# A nanobody against UPF0235 protein A2Z48_08370

The starting design is a 114-residue nanobody modelled against the bacterial UPF0235 protein A2Z48_08370.

Target sequence: MLHVEMGTVTVRVVPRAGRTVVEAGPNGIQVRVRAAPEGGRATEEARRAIASTLGVAPSAVRLVRGATARIKVFAIDGLTADDLRVRLGGT

Starting nanobody: QVQLVESGGGLVQAGGSLRLSCAASGSDFSDKGMGWYRQAPGKQRELVAAITSGGTANYADSVKGRFTLSRDNAKNTVYLQMNSLKPEDTAVYYCNVGGYSGYWGQGTQVTVSS

In silico complex, binder last:
């Protein structure tokens, strides 16, 4: 059985950064955010930064794992895994 | 409301070049990623190139080194420069924001003859 795969992305969130940026590299995807880690603020800023970078609505990006961890998994409605690889630089 | 209009397609010999444009309206796209997809007859639509809100462009392996994607935020426009075109690049090229369920342009035909 083959389901249409909803793309997911695993990122490392770095809070208290000087700017908000999504960076793809050989070691994976890192999301720098200005927000402090407490209160879910870094997670929300990361979610919105991912949405903006991918060109999708914020509601299309959902945290699916890692609410209290630096390593988080987000699901992206409307993009395949291959689309995510291209849009995020092949990681 | 978002409206995307592609232009610049046409017939070109293998080895030639074309420049596609996608003019967008109805929203400020300077903070959005945008992409180009293509669909050849009988094939699935595939992502060819995408540019992040920060201006970083990424490419499918089949076009790396030959295609260049750029954006001009003042004109709300993205450009796909296609060099060293091959017959397998023949397709309708679509501009997109928001992925498969987002906004699409009408497409522009690119035909590369051998």

Numbering is sequential along each chain. All structures and outcomes here are computed predictions, untested by experiment.

In CDR1, D31 and G33 hydrogen-bond through their backbones to target S52. In CDR3, G98 and Y100 pair backbone to backbone with target G55 and G78, respectively. Framework residues Y37 and L47 lie against the target helix bearing D83, V86 and R87, with Y37 and CDR3's N96 both hydrogen-bonding to R87. From CDR2, A50 rests on target R87, T52 on T53 and N58 on G89.

Each trial mutates the current lead, initially this design.

## The CDR1 and CDR3 backbone

Which way does predicted affinity move with G98→L? Downward. The glycine's backbone bonds to target G55, and the leucine variant has no reliable pose. Such a close approach may leave little room for a side chain.

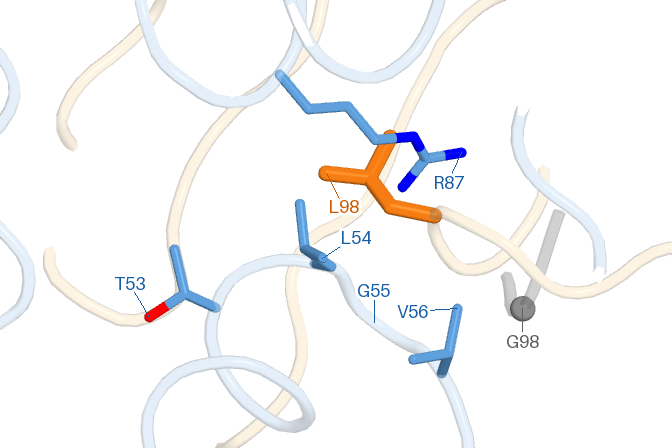
G98→L overlaid on the earlier pose near target G55, V56 and R87, with the old side chain gray, the new one orange and target residues blue. In every panel, a dashed line is a polar contact in that particular model; only those that persist from model to model count as bonds in the text.

Would one expect G99→S to bind less well than the current lead? Yes, weaker binding is expected. G99 only grazes target V56, G78, L79 and R87, yet serine leaves the placement uncertain. These light contacts do not explain the loss.

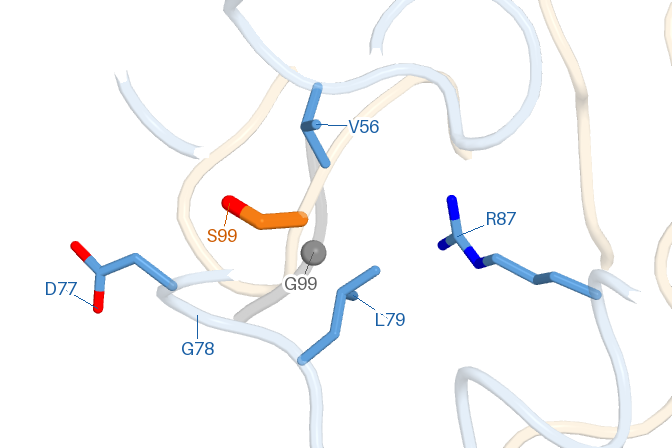
G99→S near target V56, G78, L79 and R87.

Does G33→N help the nanobody hold the target? No, predicted binding worsens. G33 pairs with the backbone of target S52, whereas the variant finds no convincing fit. Asparagine may be too large here.

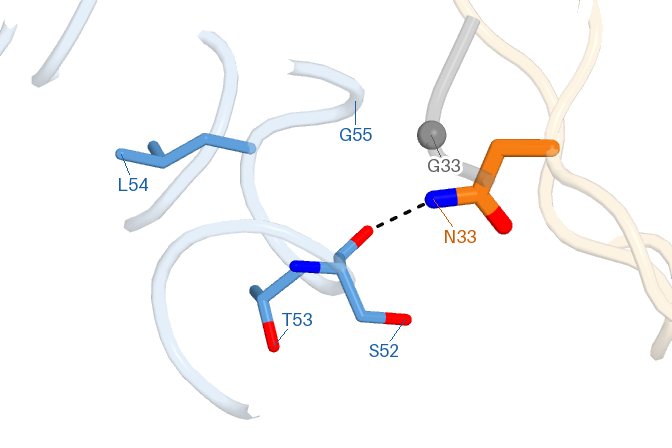
G33→N near target S52, T53 and G55.

Where does D31→S/G98→S take predicted affinity? Down. The original residues bond through their backbones to target S52 and G55, and the variant cannot be placed reliably. Serine could make such bonds too, so a change in loop shape is possible, from either mutation.

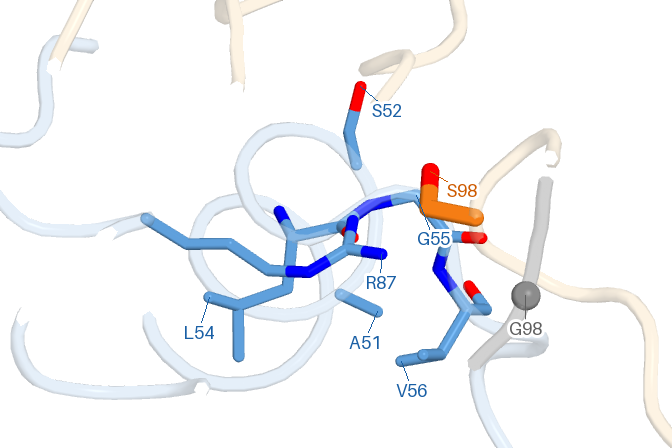
G98→S overlaid on the earlier pose near target S52, G55 and R87.

## The loops facing target G55 and G78

Should we anticipate weaker binding from G33→T/G99→L? Yes, the prediction is weaker. G33's bond to target S52 and G99's light contacts give way to an uncertain pose. Both new side chains are branched, and either might crowd the target.

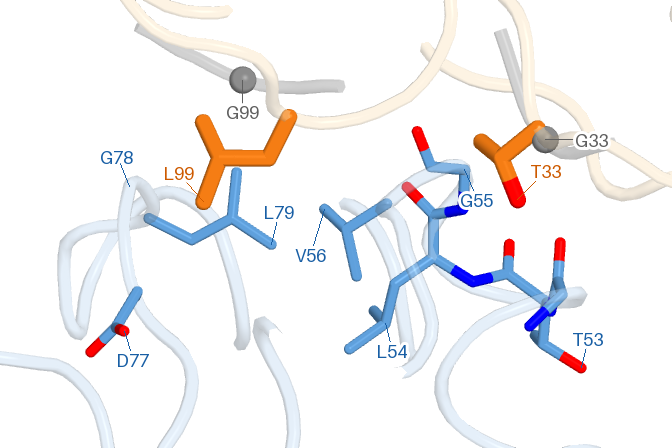
G99→L and G33→T overlaid on the earlier pose near target S52, G55 and G78.

Does T52→N/S101→R improve the grip? Yes, predicted binding improves, and this becomes the current lead. S101 merely brushes target G78, but the long, positive arginine packs against target D77 and forms a salt bridge. N52 touches target T53 more lightly than threonine did. The charge pair is a plausible reason, though neither mutation is tried alone.

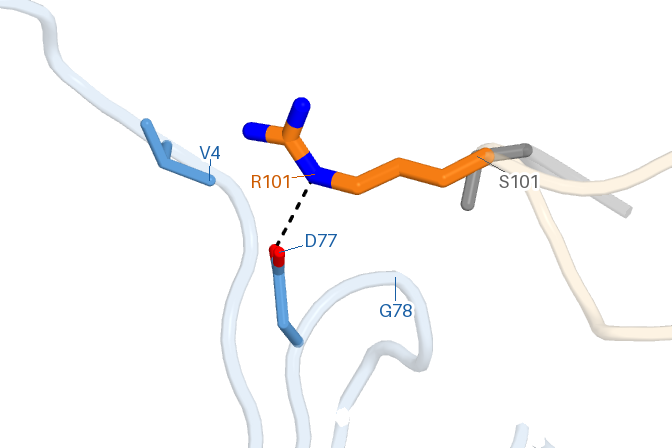
S101→R near target V4, D77 and G78.

What happens to predicted affinity with G33→F/R101→Q? It falls sharply, and no dependable pose remains. Phenylalanine puts a ring where glycine now skims target G55, while neutral glutamine cannot keep the salt bridge to target D77. Crowding is a likely contributor, but the effects are not separated.

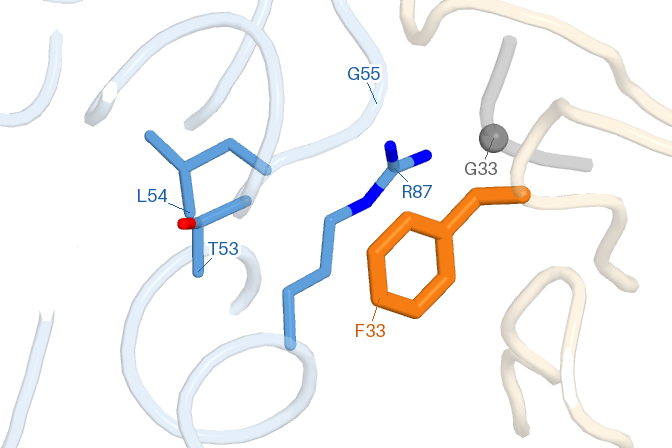
G33→F near target T53, G55 and R87.

Is A57→V/G99→K expected to trail the current lead? Yes, by a wide margin, with no settled pose. In the lead, binder A57 bonds through its backbone to target T91, and G99 lies near target R87. Lysine might be repelled by that arginine, or valine might disturb CDR2.

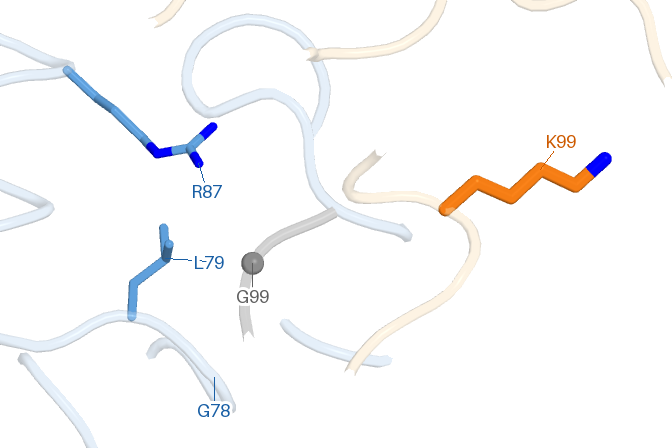
G99→K overlaid on the earlier pose near target G78, L79 and R87.

## The target's C-terminal end and neighboring loops

Does N52→H/N58→I make the nanobody stick better? No, predicted binding is much worse and the pose is unresolved. N52 has little contact to lose. N58, however, packs against target V86, G89 and G90 and hydrogen-bonds to the backbone of R87 and G90, which isoleucine's side chain cannot do. Histidine may also contribute.

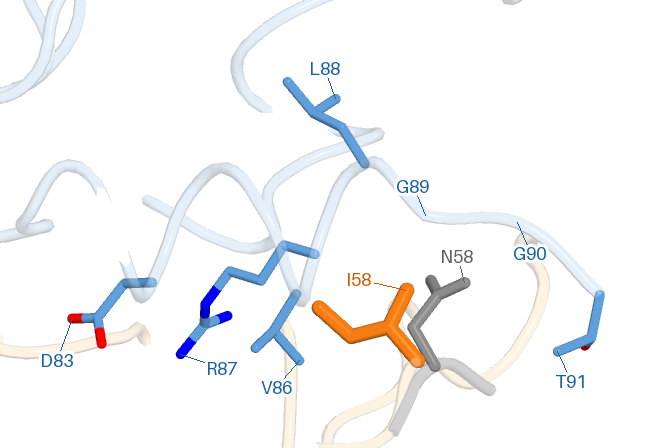
N58→I overlaid on the earlier pose near target V86, R87, G89 and G90.

Which direction does predicted affinity take with A57→T/G98→Y? Steeply downward, without a trustworthy pose. Binder A57's backbone holds target T91, and G98 now just grazes target G55 and V56. The tyrosine ring may not fit there, although threonine's share is unknown.

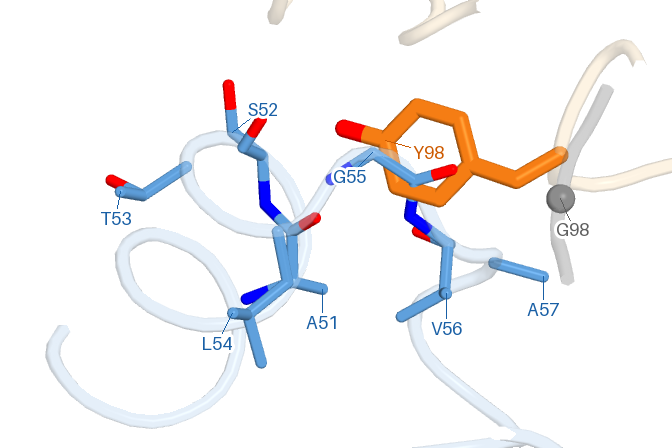
G98→Y overlaid on the earlier pose near target L54, G55 and V56.

Would G98→L, made on the current lead, be expected to weaken binding? Yes, greatly. Glycine's light touch on target G55 and V56 again gives way to an uncertain placement. This single mutation suggests that a residue with few contacts can still matter through its small size or backbone flexibility.

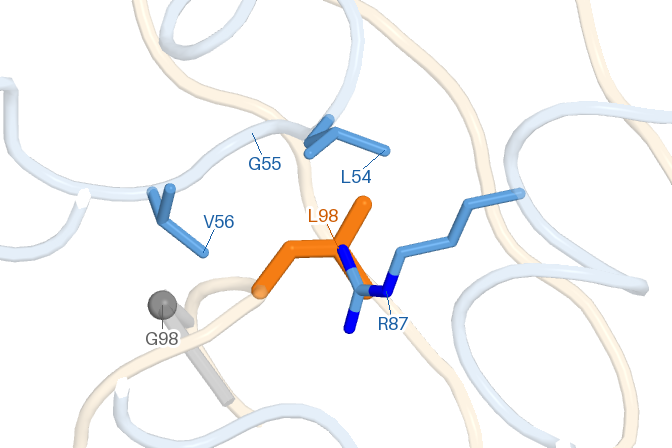
G98→L overlaid on the earlier pose near target G55, V56 and R87.

Is the hold any tighter with G33→H/N58→K? No, it is predicted to be far weaker, with no clear pose. Histidine adds bulk beside target G55. Lysine replaces the short amide that bonds to the backbone of target R87 and G90 with a long, charged chain. Either could be responsible.

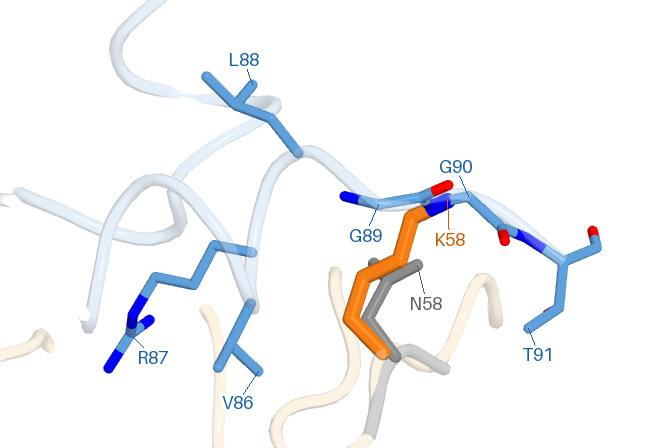
N58→K overlaid on the earlier pose near target V86, R87 and G90.

How does predicted affinity respond to N58→I/Y100→T? It drops a long way, and the variant is not reliably placed. Isoleucine again removes N58's hydrogen-bonding amide. Y100 packs on target G78 and pairs with its backbone, an arrangement that the shorter, branched threonine may support less well.

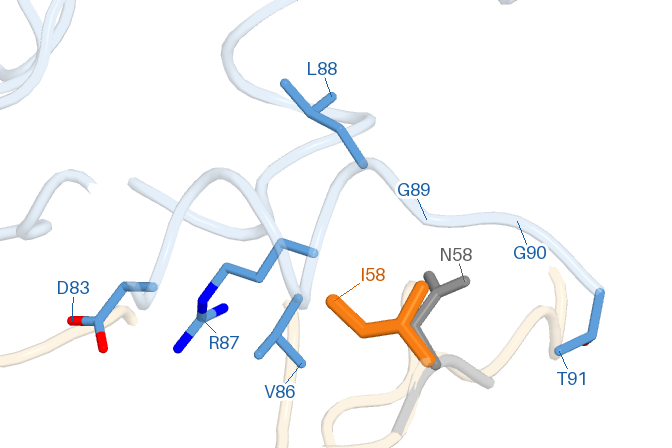
N58→I overlaid on the earlier pose near target D83, R87 and G90.

## The surface around target G55, D77 and D83

Would one anticipate poorer binding from G33→D/R101→L? Yes, far poorer binding is predicted, with the pose in doubt. Aspartate brings bulk and charge beside target G55, and leucine cannot form arginine's salt bridge with target D77. The pairing hides which matters more.

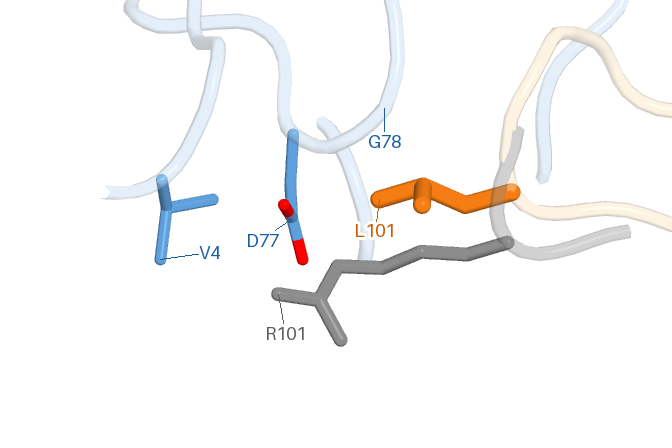
R101→L near target V4, D77 and G78.

Does N52→A/G98→S strengthen the interaction? No, predicted binding is much weaker and no firm pose emerges. N52 only brushes target T53, as G98 does G55 and V56, so lost contacts explain little. Position 98 may need glycine's flexibility, but serine is not isolated here.

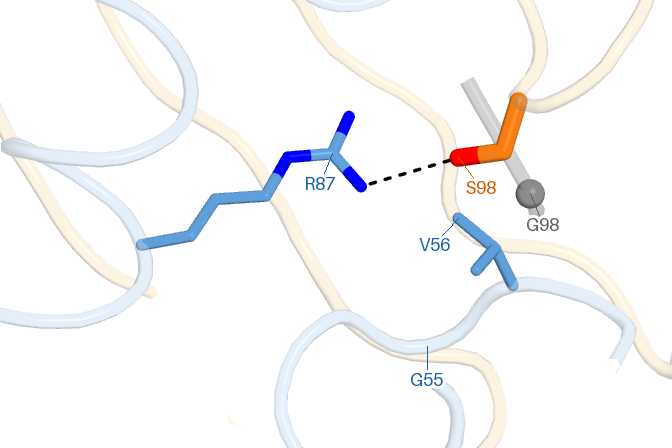
G98→S near target G55, V56 and R87.

Which way does G33→A/G99→N move predicted affinity? Upward, making it the current lead. Where both glycines made only glancing contact, A33 packs on target G55 and pairs with its backbone, while N99 packs on target V56, G78 and L79 and hydrogen-bonds to the backbone of D77. Binder K32 also gains contact with target V56 and A57, and G98's backbone bonds to target R87. A methyl and an amide seem to suit these sites, though the credit cannot be divided.

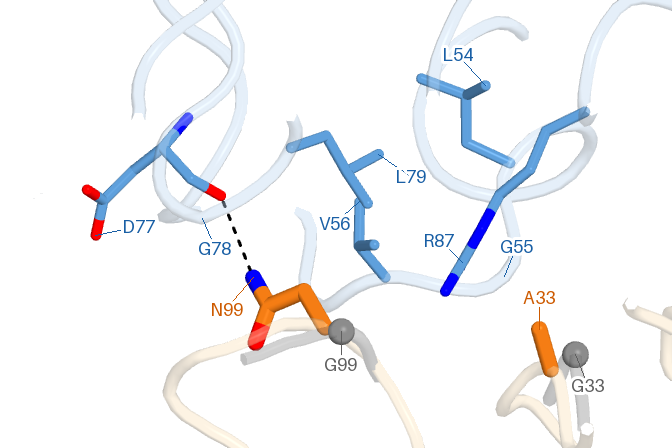
G99→N and G33→A near target G55, V56, D77, G78 and L79.

Is Y100→R expected to bind less well than the current lead? No, better binding is expected, and it becomes the lead. Arginine keeps tyrosine's backbone bond and packing with target G78, gives up target L2, and adds packing on T80 and a salt bridge with D83. That charge pair probably outweighs the losses, which include Y37's bond to target R87 and N58's packing on target V86.

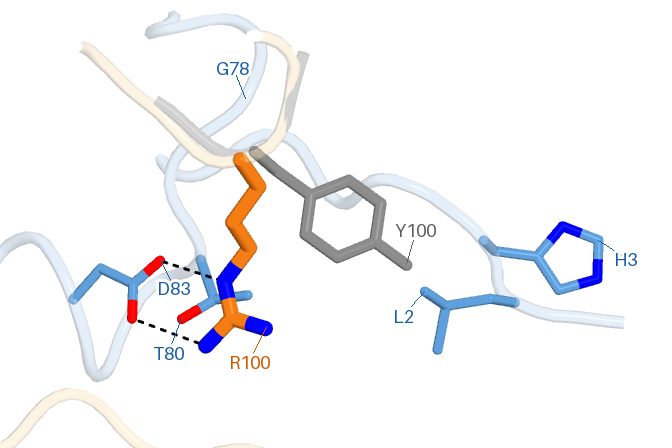
Y100→R near target L2, G78, T80 and D83.

Does Y59→H/G98→S improve binding? No, the prediction is far worse, with no secure pose. Y59 hardly meets target V86, whereas G98's backbone bonds to target R87. Serine may distort that geometry, in keeping with the other position 98 variants, but histidine could also play a part.

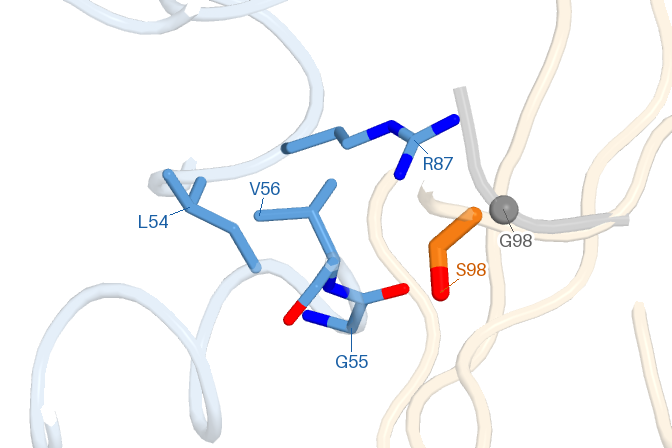
G98→S overlaid on the earlier pose near target G55, V56 and R87.

Where does predicted affinity go with A33→G/R101→T? It stays about level, so the current lead stands. Glycine keeps the backbone bond to target G55 but loses the packing, and threonine gives up the D77 salt bridge without a steady replacement. New contacts may compensate: Y37 and L47 engage target R87, and N58 packs on target G89. Neither A33 nor R101 appears essential in this setting.

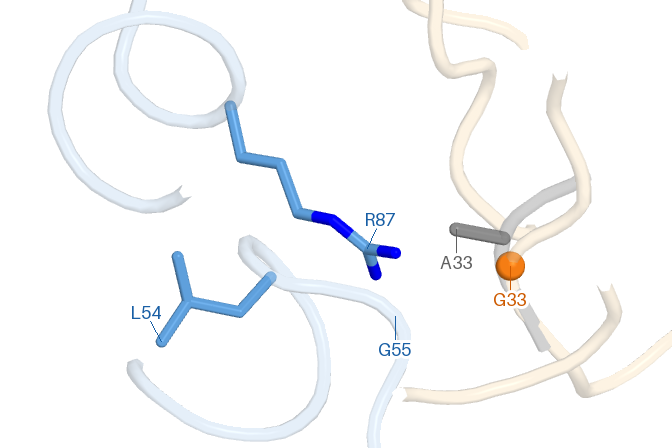
A33→G near target L54, G55 and R87.

## What this target wants from a binder

The best design carries G33→A/T52→N/G99→N/Y100→R/S101→R. It is predicted to bind far better than the start, and its modelled interface is confident.

Final nanobody: QVQLVESGGGLVQAGGSLRLSCAASGSDFSDKAMGWYRQAPGKQRELVAAINSGGTANYADSVKGRFTLSRDNAKNTVYLQMNSLKPEDTAVYYCNVGNRRGYWGQGTQVTVSS

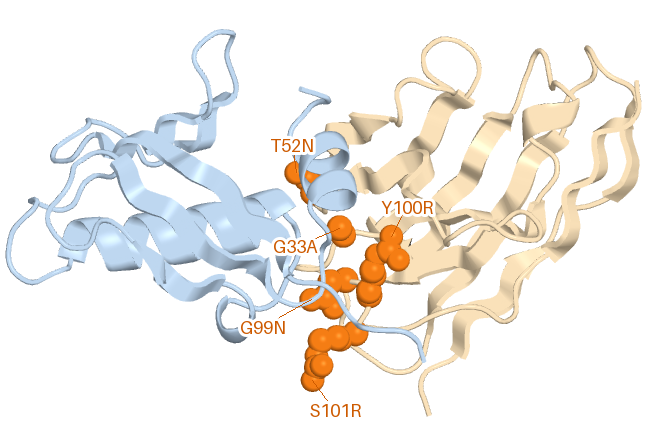
The final complex, with the target pale blue, the binder pale orange and side chains that differ from the start as orange spheres.

The predictions favor a CDR3 that meets the target's acidic residues with positive charge and its exposed backbone with hydrogen bonds. R100, which reaches target D83 while holding G78, has the clearest support. R101 pairs with target D77 but appears more dispensable. At binder position 99, asparagine is favored for packing and bonding to D77's backbone, whereas variants with serine, leucine or lysine fare worse.

Near target G55, the predictions favor minimal side chains: glycine at binder position 98, and alanine or glycine at 33. Anything larger is best avoided, since every such variant is predicted to bind less well, although many carry a second mutation.

Around the target's D83–R87 helix, the modelled interface rests on Y37, L47 and A50 for packing, with hydrogen bonds from Y37 to D83 and from N58, N96 and G98 to R87. Binder N52 bonds to the backbone of target T53. Framework positions, A50 and N96 are never varied, while at 58 the predictions, all from paired mutations, favor keeping asparagine over isoleucine or lysine.